The target was an N-acetyltransferase domain-containing protein from unclassified Bosea.

Target sequence: MEDIFEAVRVTSQQAQAAYALMAMANPGLSISDWATYLRRYEKETGQERGLIALYDRRRCIHGIFAYEVAQPLSREATLNVSELASVRLPGTVLIDALMRFANTLAGDLNLPAIALELEPSAVWAQDQVAMEQRGFALERVRMRGRTW

Starting antibody Fv, numbered sequentially along each chain: VH: EVQLQQSGPELVQPGASVKISCKTSGYNLRIYELHWVKQSHGKSLEWIGGIYAFQDIISYKQSFKDKATLTVDKSSSTAYMELNSLTSEDSAVYYCATESFDYWGQGTLVTVSA VL: DILLTQSPAILSVSPGERVSFSCRASQSIVFFLHWFQQRINGSPRLLIEYAFLLASGIPSRFSGSGSGTDFTLTINSVESEDIADYYCQQTADLPLTFGSGTKLEIK

Predicted complex (target, then binder):
Amino acid sequence: MEDIFEAVRVTSQQAQAAYALMAMANPGLSISDWATYLRRYEKETGQERGLIALYDRRRCIHGIFAYEVAQPLSREATLNVSELASVRLPGTVLIDALMRFANTLAGDLNLPAIALELEPSAVWAQDQVAMEQRGFALERVRMRGRTW
Amino acid sequence: EVQLQQSGPELVQPGASVKISCKTSGYNLRIYELHWVKQSHGKSLEWIGGIYAFQDIISYKQSFKDKATLTVDKSSSTAYMELNSLTSEDSAVYYCATESFDYWGQGTLVTVSA
Amino acid sequence: DILLTQSPAILSVSPGERVSFSCRASQSIVFFLHWFQQRINGSPRLLIEYAFLLASGIPSRFSGSGSGTDFTLTINSVESEDIADYYCQQTADLPLTFGSGTKLEIK
């Protein structure tokens, strides 16, 4: 029970709590795999990327997202935000917190565009309507298959 | 490449204050955390606190809450730590370090005269 | 606060020997333990992230192992440039804490 969510960049102080959610959402995720993933998102090379945790007021994490800056060949510079794991709630409350973080970050980085990659879910249709009302449009569909 | 350049040594009297700077290059203080660490002569490293200016989050070890004040000037990409009410126990080398501690400043020696 | 206990306080070895440094946490920190080297008059240098990941630019003779409460840093074949103090650090919980250090000496 929480009525306000806050998006916070994941630092070493939140890393243990973030693993708990990631492991729950990804059974079989090893400690080694998660540690390697965390290092990939540390700021050591001048790359603008990181991890975002969505907290409720009781300090429980409801979602983990990754961000990075992309410079597509024929499109404007973009802040890409990808869902890694989440506990989805009805409505737009989680998305609003994520968007406040993303818009502030894009503004600080002088990026004119944000792209979201969200996992499909039972409540996704409500998120889609809210995103369309905020000016987002479906850009691409990612499909996974096994090799032949 | 990330570089952290700290201000030079300080010799100060008891009761005074000192403000140490940590100028960053190749490291975006607008969105990444910066840490401060104390090392007294011949002793281990002691975390003082961290400042995450992007979201206005400042964390302090409890023993430093009334001793240190951390700030960031985003426009100059410079972090500051102010130490107040100095005593001989505050004589130490003070380091700034990046969020993941992979880059450190060169250290600033603070000597509080007896 | 999470206490990190390093042992021994001093290691004295000959060049080419294998040496191990111990760090024990007062409660489980999973893998959120990091190792640092500090040479005389130098700043700390990150060696190992997350218990076992070698940091950028660190020679392969360094390795880390452990999880939970018991962690080990190992130098497979000690070189004279490895004379330094070695510290462990935990990042599982605030306040961030460092161990008391182990000094490596070469005979």
């Amino acid at each position: 029970m929480e009525d306000i969510f806050e998006a916070v960049r994941v630092t070493s102080q939140q890393a243990q709590a973030a693993y708990a959610l990631m492991a729950m959402a990804n059974p079989g995720l090893s400690i080694s795999d998660w540690a390697t993933y965390l290092r990939r998102y540390e700021k050591e090379t001048g790359q603008e990327r990181g991890l975002i945790a969505l907290y409720d007021r009781r300090r429980c994490i409801h979602g983990i997202f990754a961000y990075e800056v992309a410079q597509p060949l024929s499109r404007e510079a973009t802040l890409n935000v990808s869902e890694l794991a989440s506990v989805r709630l009805p409505g737009t409350v989680l998305i609003d917190a994520l968007m406040r973080f993303a818009n502030t970050l894009a503004g600080d980085l002088n990026l004119p565009a944000i792209a979201l990659e969200l996992e499909p879910s039972a409540v996704w249709a409500q998120d889609q309507v809210a995103m369309e009302q905020r000016g987002f449009a479906l850009e691409r569909v990612r499909m996974r298959g096994r090799t032949w | 490449e990330v570089q952290l350049q700290q201000s030079g040594p300080e010799l100060v009297q008891p009761g005074a204050s000192v403000k140490i700077s940590c100028k960053t290059s190749g490291y975006n203080l607008r969105i990444y955390e910066l840490h401060w660490v104390k090392q007294s002569h011949g002793k281990s490293l002691e975390w003082i606190g961290g400042i995450y200016a992007f979201q206005d989050i400042i964390s302090y070890k409890q023993s430093f809450k009334d001793k240190a004040t951390l700030t960031v000037d985003k426009s100059s990409s410079t972090a500051y730590m102010e130490l107040n009410s100095l005593t001989s126990e505050d004589s130490a080398v003070y380091y700034c370090a990046t969020e993941s501690f992979d880059y450190w400043g060169q250290g600033t020696l603070v000597t509080v005269s007896a | 606060d999470i206490l990190l206990t390093q042992s021994p306080a001093i290691l004295s070895v000959s060049p080419g020997e294998r040496v191990s440094f111990s760090c024990r946490a007062s409660q489980s920190i999973v893998f959120f333990l990091h190792w640092f080297q500090q040479r005389i008059n130098g700043s700390p240098r990150l060696l190992i992230e997350y218990a076992f990941l070698l940091a950028s630019g660190i020679p392969s003779r360094f390795s880390g192992s452990g999880s939970g409460t018991d962690f080990t840093l190992t130098i497979n074949s000690v070189e004279s440039e490895d004379i330094a103090d070695y510290y462990c650090q935990q990042t599982a919980d605030l306040p961030l804490t460092f161990g008391s250090g182990t000094k490596l000496e070469i005979k």

Every structure and every effect on binding described here was predicted by computer, and none was measured.

The first candidate carried light Leu53Met, in CDR-L2. What the leucine touched was unknown, because the starting design could not be placed reliably on the target. As far as binding went, the mutation was predicted to be detrimental. The flexible methionine left the placement just as uncertain, so there were no contacts to explain the drop, and the starting design remained the running best.

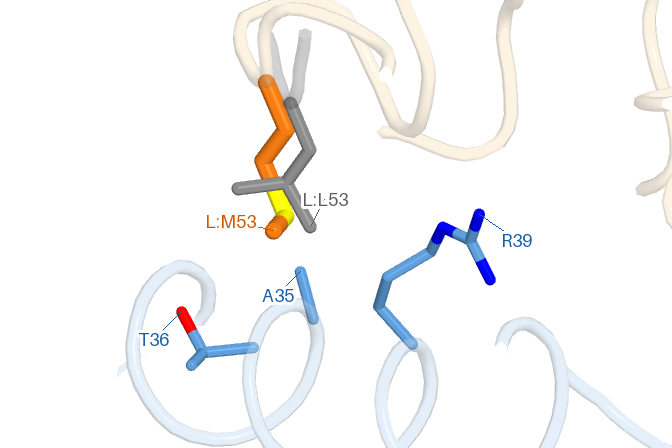
Light Leu53Met beside target Ala35, Thr36 and Arg39, with the old side chain in gray, the new one in orange and the target's residues in blue. The close-ups each come from a single predicted structure, whose polar contacts are dashed; only those that persist from model to model count as bonds in the text.

The next candidate paired heavy Gln55Phe in CDR-H2 with light Phe31Trp in CDR-L1, again at positions with no known partners. This variant was predicted to lose affinity. Both mutations added aromatic bulk, but the antibody still found no definite position on the target, and neither was kept.

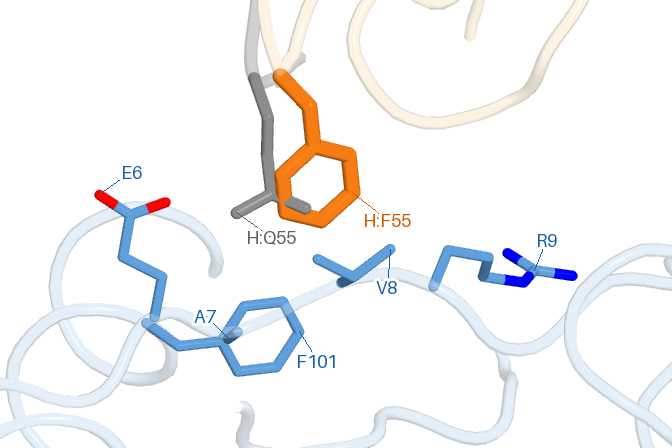
Heavy Gln55Phe near target Ala7, Val8, Arg9 and Phe101.

Heavy Tyr32Phe removed a hydroxyl from CDR-H1, while heavy Phe54Ile exchanged a CDR-H2 ring for a branched chain. Neither old residue had contacts that could be trusted. The computed verdict on the pair was unfavorable. With the complex still unresolved, the cause could not be traced.

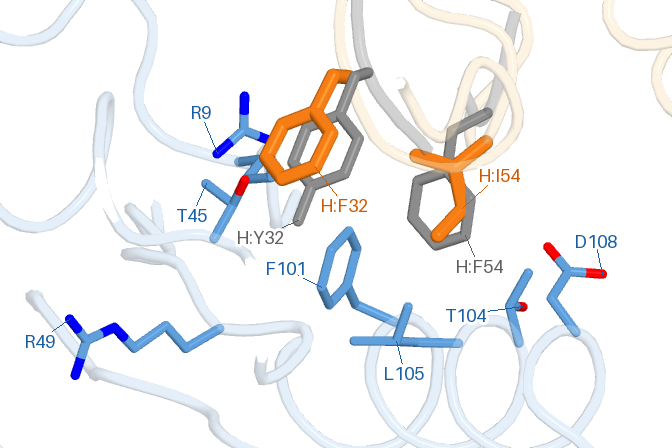
Heavy Tyr32Phe and Phe54Ile, with target residues including Arg9, Phe101 and Leu105.

Heavy Tyr32Lys put a positive charge in CDR-H1 and came together with heavy Gln55Phe, both on the same unplaced starting design. For binding, the combination was predicted to be harmful. It gave no reliable structure to interpret and was set aside.

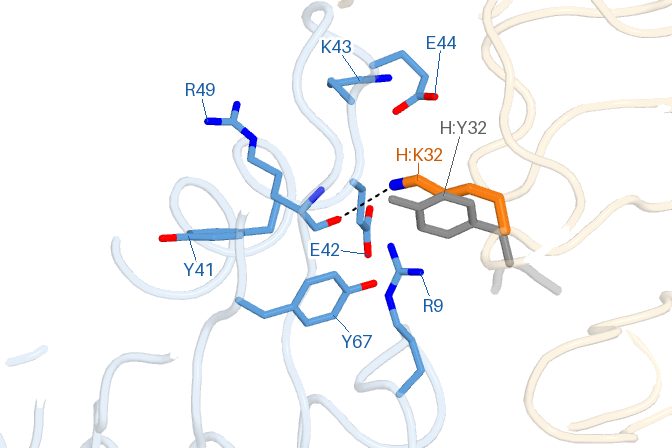
Heavy Tyr32Lys near target Arg9, Glu42 and Glu44.

Another candidate combined light Phe32His in CDR-L1 with light Leu54Ile in CDR-L2, where the original contacts were likewise unknown. Its modelled affinity fell. Neither the more polar ring nor the reshaped aliphatic side chain came with a settled binding mode, so the running best was unchanged.

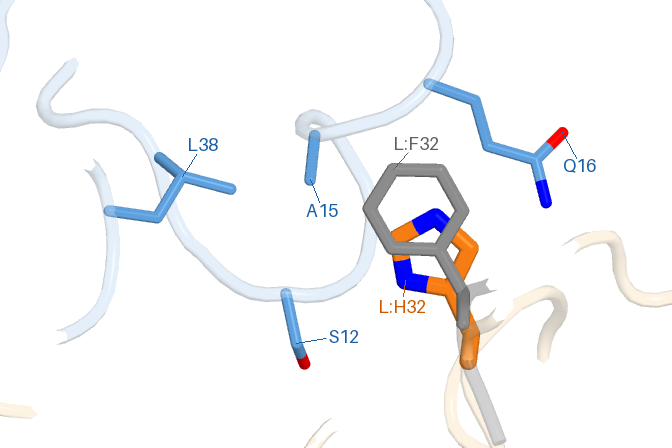
Light Phe32His near target Ser12, Ala15, Gln16 and Leu38.

Heavy Asn28Arg added a long, positive side chain to CDR-H1, and heavy Asp102Glu lengthened an acidic one in CDR-H3. Neither old residue had an established partner. The predicted verdict was beneficial, and the antibody now took up a well-defined position. Heavy Arg28 formed a salt bridge with target Glu48 and lay against target Leu109, while heavy Glu102 only grazed target Lys43. Arginine plausibly suited a spot offering both an acid for its charged tip and a greasy neighbor for its stem, although the two mutations were not separated. Both went into the new running best.

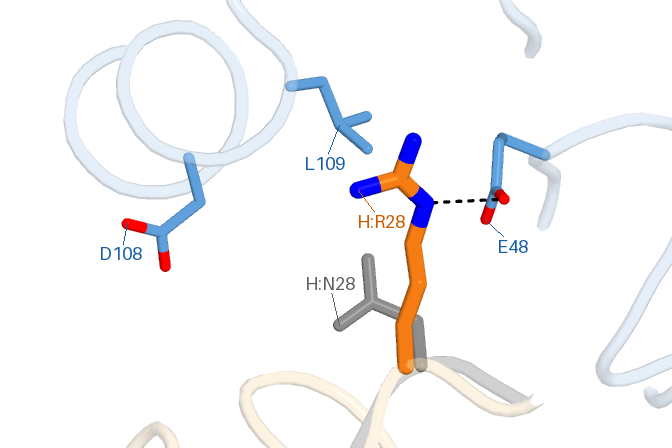
Heavy Asn28Arg with target Glu48, Asp108 and Leu109.

Heavy Arg28Asn then reversed one of those mutations, alongside heavy Tyr32Gly. The arginine had been bridging to target Glu48, and the tyrosine had hydrogen-bonded to the same glutamate while resting against target Arg9 and Glu44. As far as binding went, the pair was predicted to be about neutral. The loop's contacts moved to target Gln47: heavy Asn28 made a hydrogen bond to it involving backbone, heavy Ile31 leaned on it, and heavy Gly32 brushed it. These may have made up for the losses, which suggested that the Glu48 salt bridge was not indispensable. The running best kept its arginine and tyrosine.

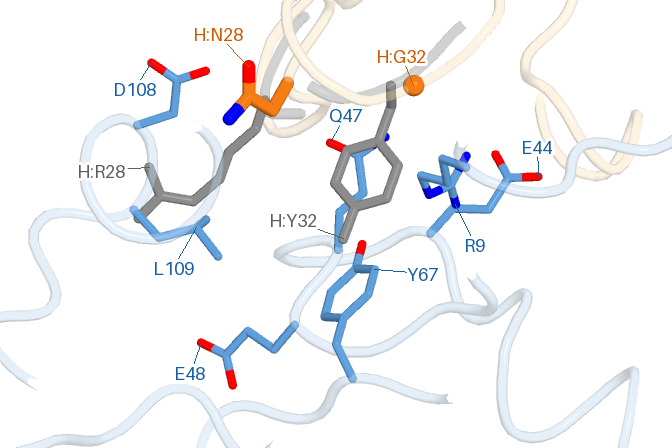
Heavy Tyr32Gly and Arg28Asn, with target residues including Arg9, Gln47 and Glu48.

Heavy Tyr52Asp and heavy Gln55Glu introduced acids into CDR-H2. The tyrosine had rested on target Arg9. The glutamine had hydrogen-bonded to the backbone of target Ala7 and Arg9 and touched target Val8 and Phe101. The variant was predicted to lose a great deal of affinity, and its placement became unreliable. Acids might seem a natural match for a nearby arginine, but glutamate cannot donate hydrogen bonds as glutamine does, and aspartate offers little of a ring's surface. Either loss could have mattered, and both mutations were dropped.

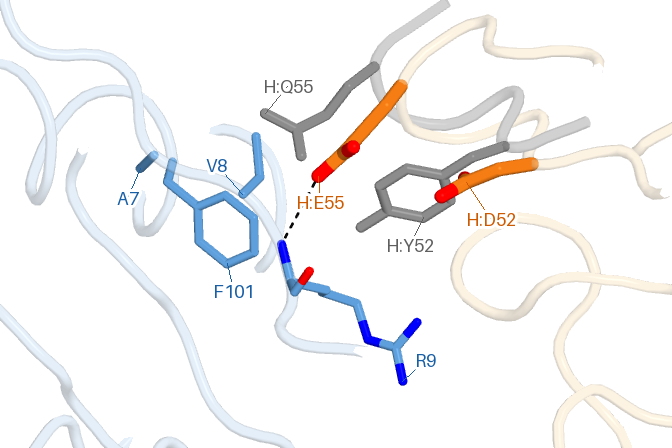
Heavy Gln55Glu and Tyr52Asp with target Ala7, Val8, Arg9 and Phe101.

Next came heavy Phe54Val with heavy Ser100Lys. The phenylalanine had sat against target Phe101, Thr104 and Leu105, whereas the serine, in CDR-H3, had only skimmed target Glu42. The computed verdict was strongly detrimental, and the complex lost its definition. Valine may have been too small to cover that largely hydrophobic patch, or lysine too long for its site despite the neighboring acid. The running best stood.

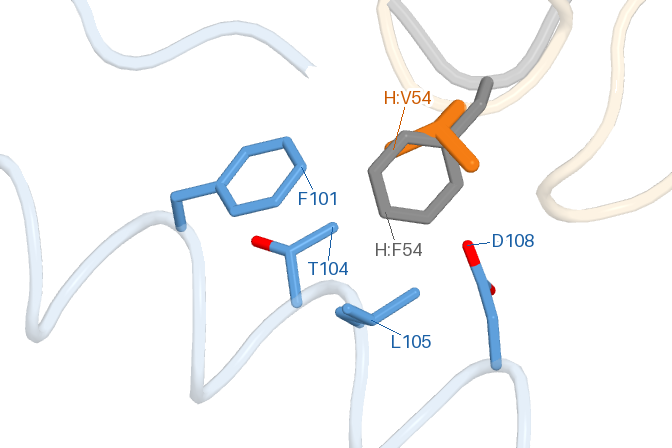
Heavy Phe54Val near target Phe101, Thr104, Leu105 and Asp108.

Light Tyr50Arg was tried alone. This CDR-L2 tyrosine had lain along a target helix, touching Ala35, Leu38, Arg39 and Glu42 and hydrogen-bonding to the last of these. Its effect on binding was predicted to be severely harmful, and no dependable structure remained. Arginine could in principle have paired with target Glu42, but it lacked the aromatic ring and would have brought a positive charge near target Arg39. The tyrosine stayed.

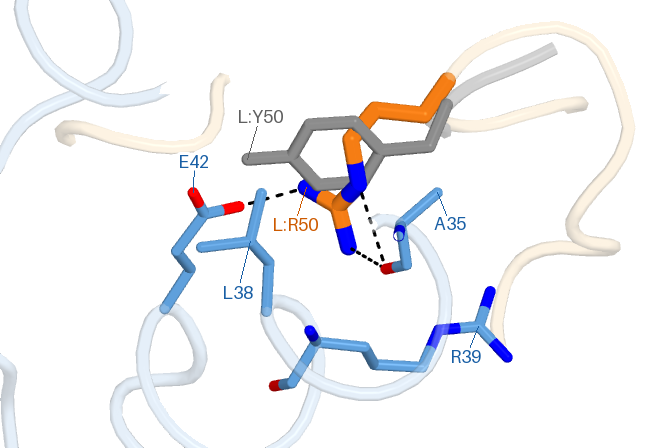
Light Tyr50Arg with target Ala35, Leu38, Arg39 and Glu42.

Heavy Gln55Arg was combined with light Phe52Asp. The glutamine had been bonded to the target strand around Ala7 and Arg9, and the phenylalanine, in CDR-L2, had covered target Ile31, Ser32 and Ala35. Modelled affinity dropped sharply, and the antibody could no longer be placed with confidence. An arginine near target Arg9 and an aspartate on a mostly nonpolar surface were both plausible culprits. Neither was carried forward.

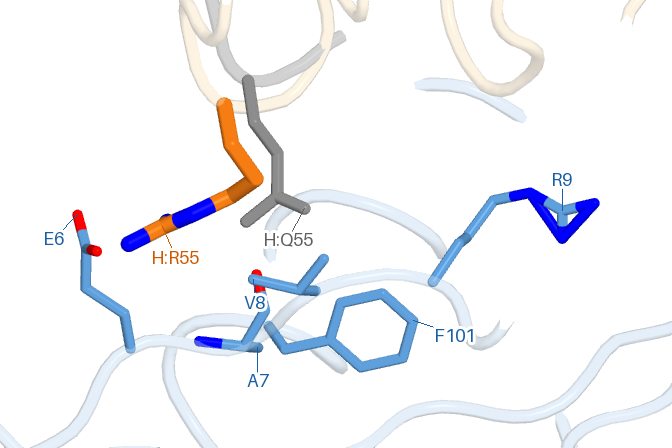
Heavy Gln55Arg near target Glu6, Ala7, Val8, Arg9 and Phe101.

Light Phe32Asn replaced a ring that had pressed against target Ala15, Gln16 and Leu38. The predicted verdict was a large improvement, making this the running best. Light Asn32 hydrogen-bonded to the backbone of target Ser12 and stayed against Gln16. Around it, light Ile29 gained a backbone hydrogen bond to target Gln16, and light Tyr50 reached target Ser12. Light Phe31 moved onto target Ala15 and away from Tyr19 and Leu38, while heavy Gln55 lost its bond to the backbone of target Arg9.

A small amide probably suited this polar stretch and let its neighbors settle closer. Histidine had brought no predicted benefit here, but it was bulkier and had been tried with a second mutation in an earlier design.

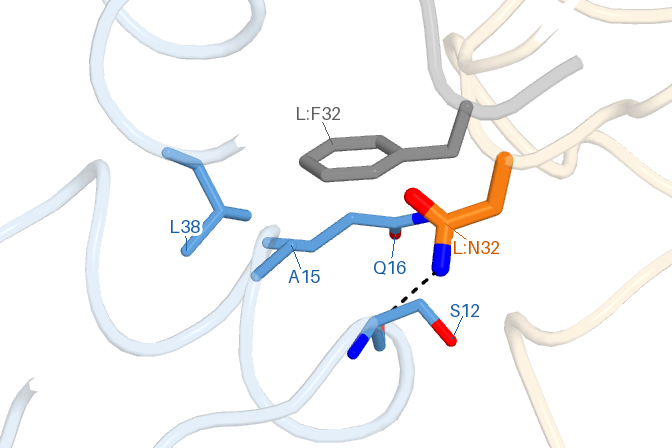
Light Phe32Asn with target Ser12, Ala15, Gln16 and Leu38.

Heavy Thr98Asn, in CDR-H3, came with light Leu54Phe. The threonine had made only faint contact with target Glu44, and the leucine had used its backbone to hydrogen-bond to target Arg39. For binding, the pair was predicted to be detrimental. Heavy Asn98 held no lasting contact, while light Phe54 kept the backbone bond and added nothing with its ring. Light Leu94 reached target Gln13, but heavy Arg28 no longer lay snugly against target Glu48, and light Phe52 came off target Ala35. The cost may therefore have been indirect, and both mutations were discarded.

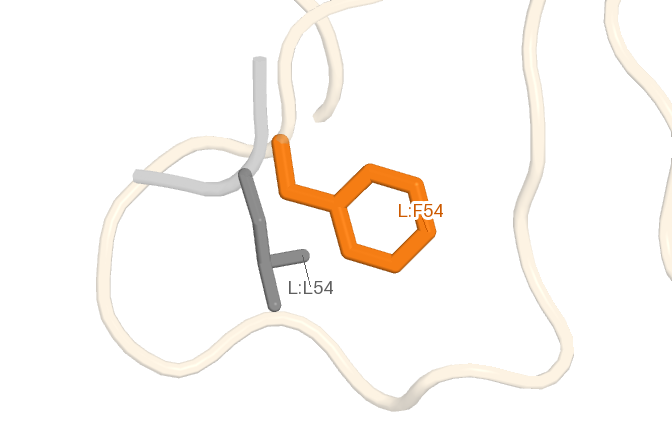
Light Leu54Phe, with no target residue close enough to be drawn.

Light Tyr50Thr shortened the tyrosine that by now touched target Ser12, Ala35, Leu38 and Glu42 and still hydrogen-bonded to Glu42. This variant was predicted to lose much of its affinity, and its position on the target became uncertain. Threonine kept a hydroxyl, but presumably could neither deliver it as far nor fill the ring's space. The running best was retained.

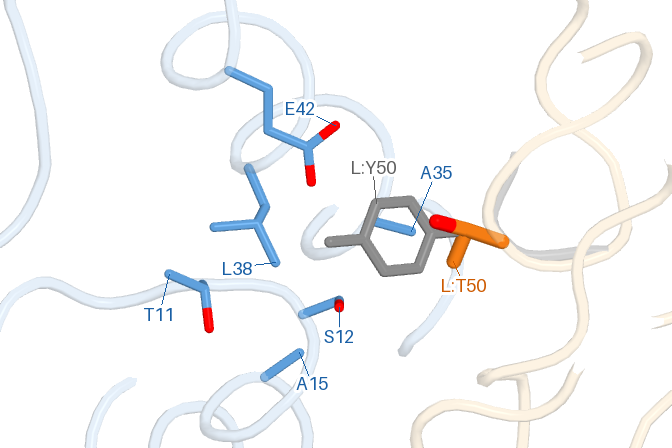
Light Tyr50Thr laid onto the earlier design's pose, with target residues including Ser12, Ala35, Leu38 and Glu42.

Heavy Ser100Asn was paired with light Ala55Glu in CDR-L2. The serine had been just within reach of target Glu42 and Glu44, and the alanine just within reach of target Arg39. The computed verdict was favorable, and both mutations entered the running best. Heavy Asn100 hydrogen-bonded to target Glu42 and to Ser12, including its backbone, and light Glu55 formed a salt bridge with target Arg39. Elsewhere, heavy Ile31 gained contact with target Arg9 and Asp108, and heavy Glu33 bonded to target Gln13. Heavy Phe54 left target Phe101 and Thr104, and heavy Gln55 lost its bond to the backbone of target Ala7.

Each mutation seemed to turn a marginal contact into a specific polar one, though their shares of the gain were unknown. At heavy 100, a compact amide that both donates and accepts hydrogen bonds may have fitted where the earlier lysine could not.

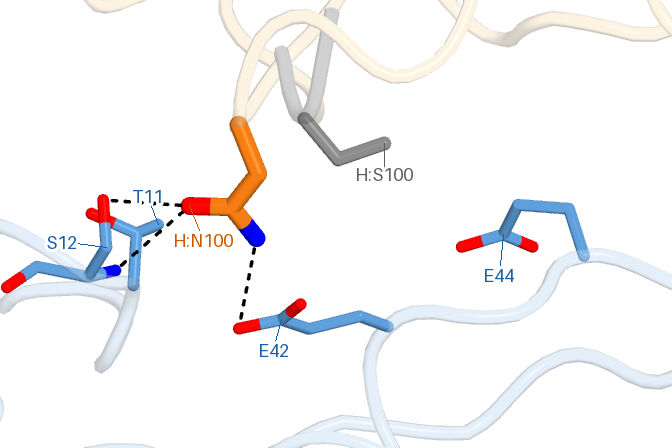
Heavy Ser100Asn with target Thr11, Ser12, Glu42 and Glu44.

Light Tyr50Gly removed the side chain lying against target Ser12, Ala35, Leu38 and Glu42, along with its hydrogen bond to Glu42. As far as binding went, this was predicted to be highly detrimental, and the complex again lacked a trustworthy structure. Together with the arginine and threonine results, it suggested that the site needed tyrosine's broad ring and far-reaching hydroxyl. The running best kept its tyrosine.

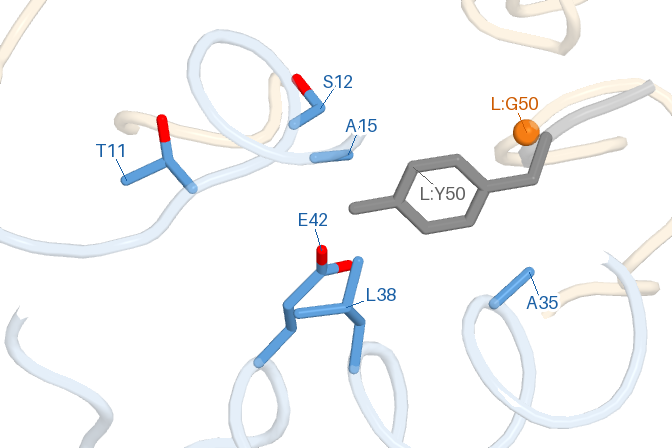
Light Tyr50Gly laid onto the earlier design's pose, with target residues including Ser12, Ala35, Leu38 and Glu42.

Heavy Tyr52Leu was tried with light Glu49Asn, a framework mutation. The tyrosine had by now come to rest on target Gln13 and hydrogen-bonded to it. The glutamate had formed a salt bridge with target Arg39, while sitting close to the like charge of target Glu42. The variant was predicted to suffer a large loss of affinity. Heavy Leu52 made no consistent contact, and light Asn49 touched target Arg39 without the charge pairing. Heavy Glu33 also lost its bond to target Gln13, and heavy Ile31 lost its side-chain contacts with target Arg9 and Asp108.

Some contacts were gained: heavy Ile31 made a backbone bond to target Arg9, and heavy Phe54 returned to target Phe101 and Thr104. Those gains and the relief of repulsion apparently could not offset the lost polar contacts, so neither mutation was kept.

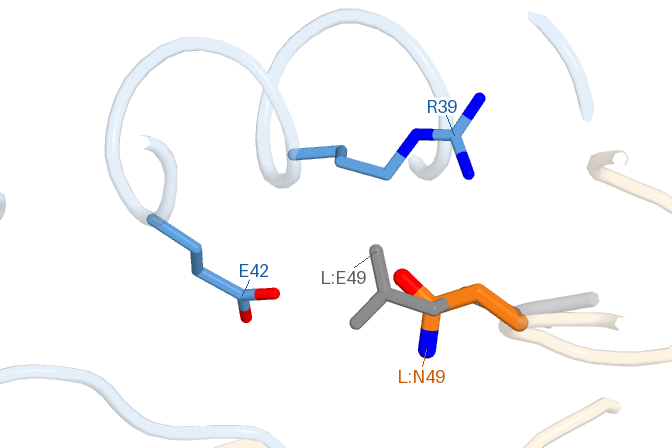
Light Glu49Asn with target Arg39 and Glu42.

The best design overall carried heavy Asn28Arg, Ser100Asn and Asp102Glu, with light Phe32Asn and Ala55Glu. It was predicted to bind far better than the starting design, through a confidently modelled interface.

Final sequence: VH: EVQLQQSGPELVQPGASVKISCKTSGYRLRIYELHWVKQSHGKSLEWIGGIYAFQDIISYKQSFKDKATLTVDKSSSTAYMELNSLTSEDSAVYYCATENFEYWGQGTLVTVSA VL: DILLTQSPAILSVSPGERVSFSCRASQSIVFNLHWFQQRINGSPRLLIEYAFLLESGIPSRFSGSGSGTDFTLTINSVESEDIADYYCQQTADLPLTFGSGTKLEIK

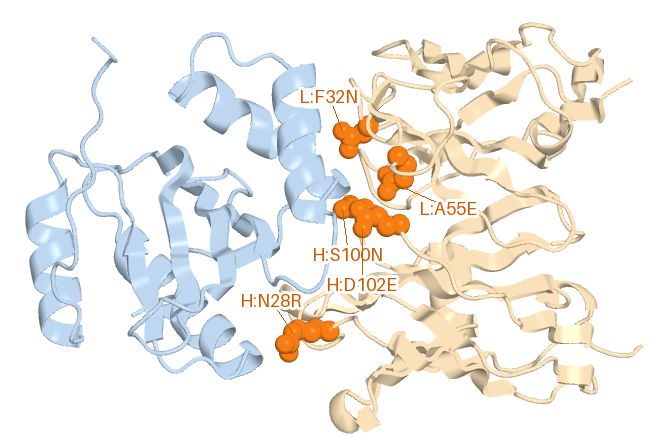
The whole final complex, with the target in pale blue, the binder in pale orange and the side chains that differ from the start as orange spheres.

Against this target, the predictions favored a tyrosine at light 50, spanning target Ser12, Ala35 and Leu38 and bonding to Glu42, and a small amide at light 32, facing target Ser12 and Gln16. These were the positions best supported by single mutations. With less certainty, they favored asparagine at heavy 100 to link target Ser12 and Glu42, acids at light 49 and 55 for target Arg39, and hydrogen-bonding partners for target Gln13 at heavy Glu33 and Tyr52. Heavy Glu99 paired with target Arg9 but was never varied, and heavy Arg28 paired with target Glu48 but appeared replaceable.

Hydrophobic side chains covered the rest: heavy Ile31 and Phe54 around target Leu105, and light Phe31 and Phe52 around target Ala35. The predictions argued most clearly against shrinking or charging light Tyr50, or restoring phenylalanine at light 32. Paired mutations also cautioned against trading away the rings at heavy 52, heavy 54 and light 52, or putting a charge or a ring at heavy 55. Further acids near target Glu42 would call for care, since light Glu49 and heavy Glu102 already sat close to it.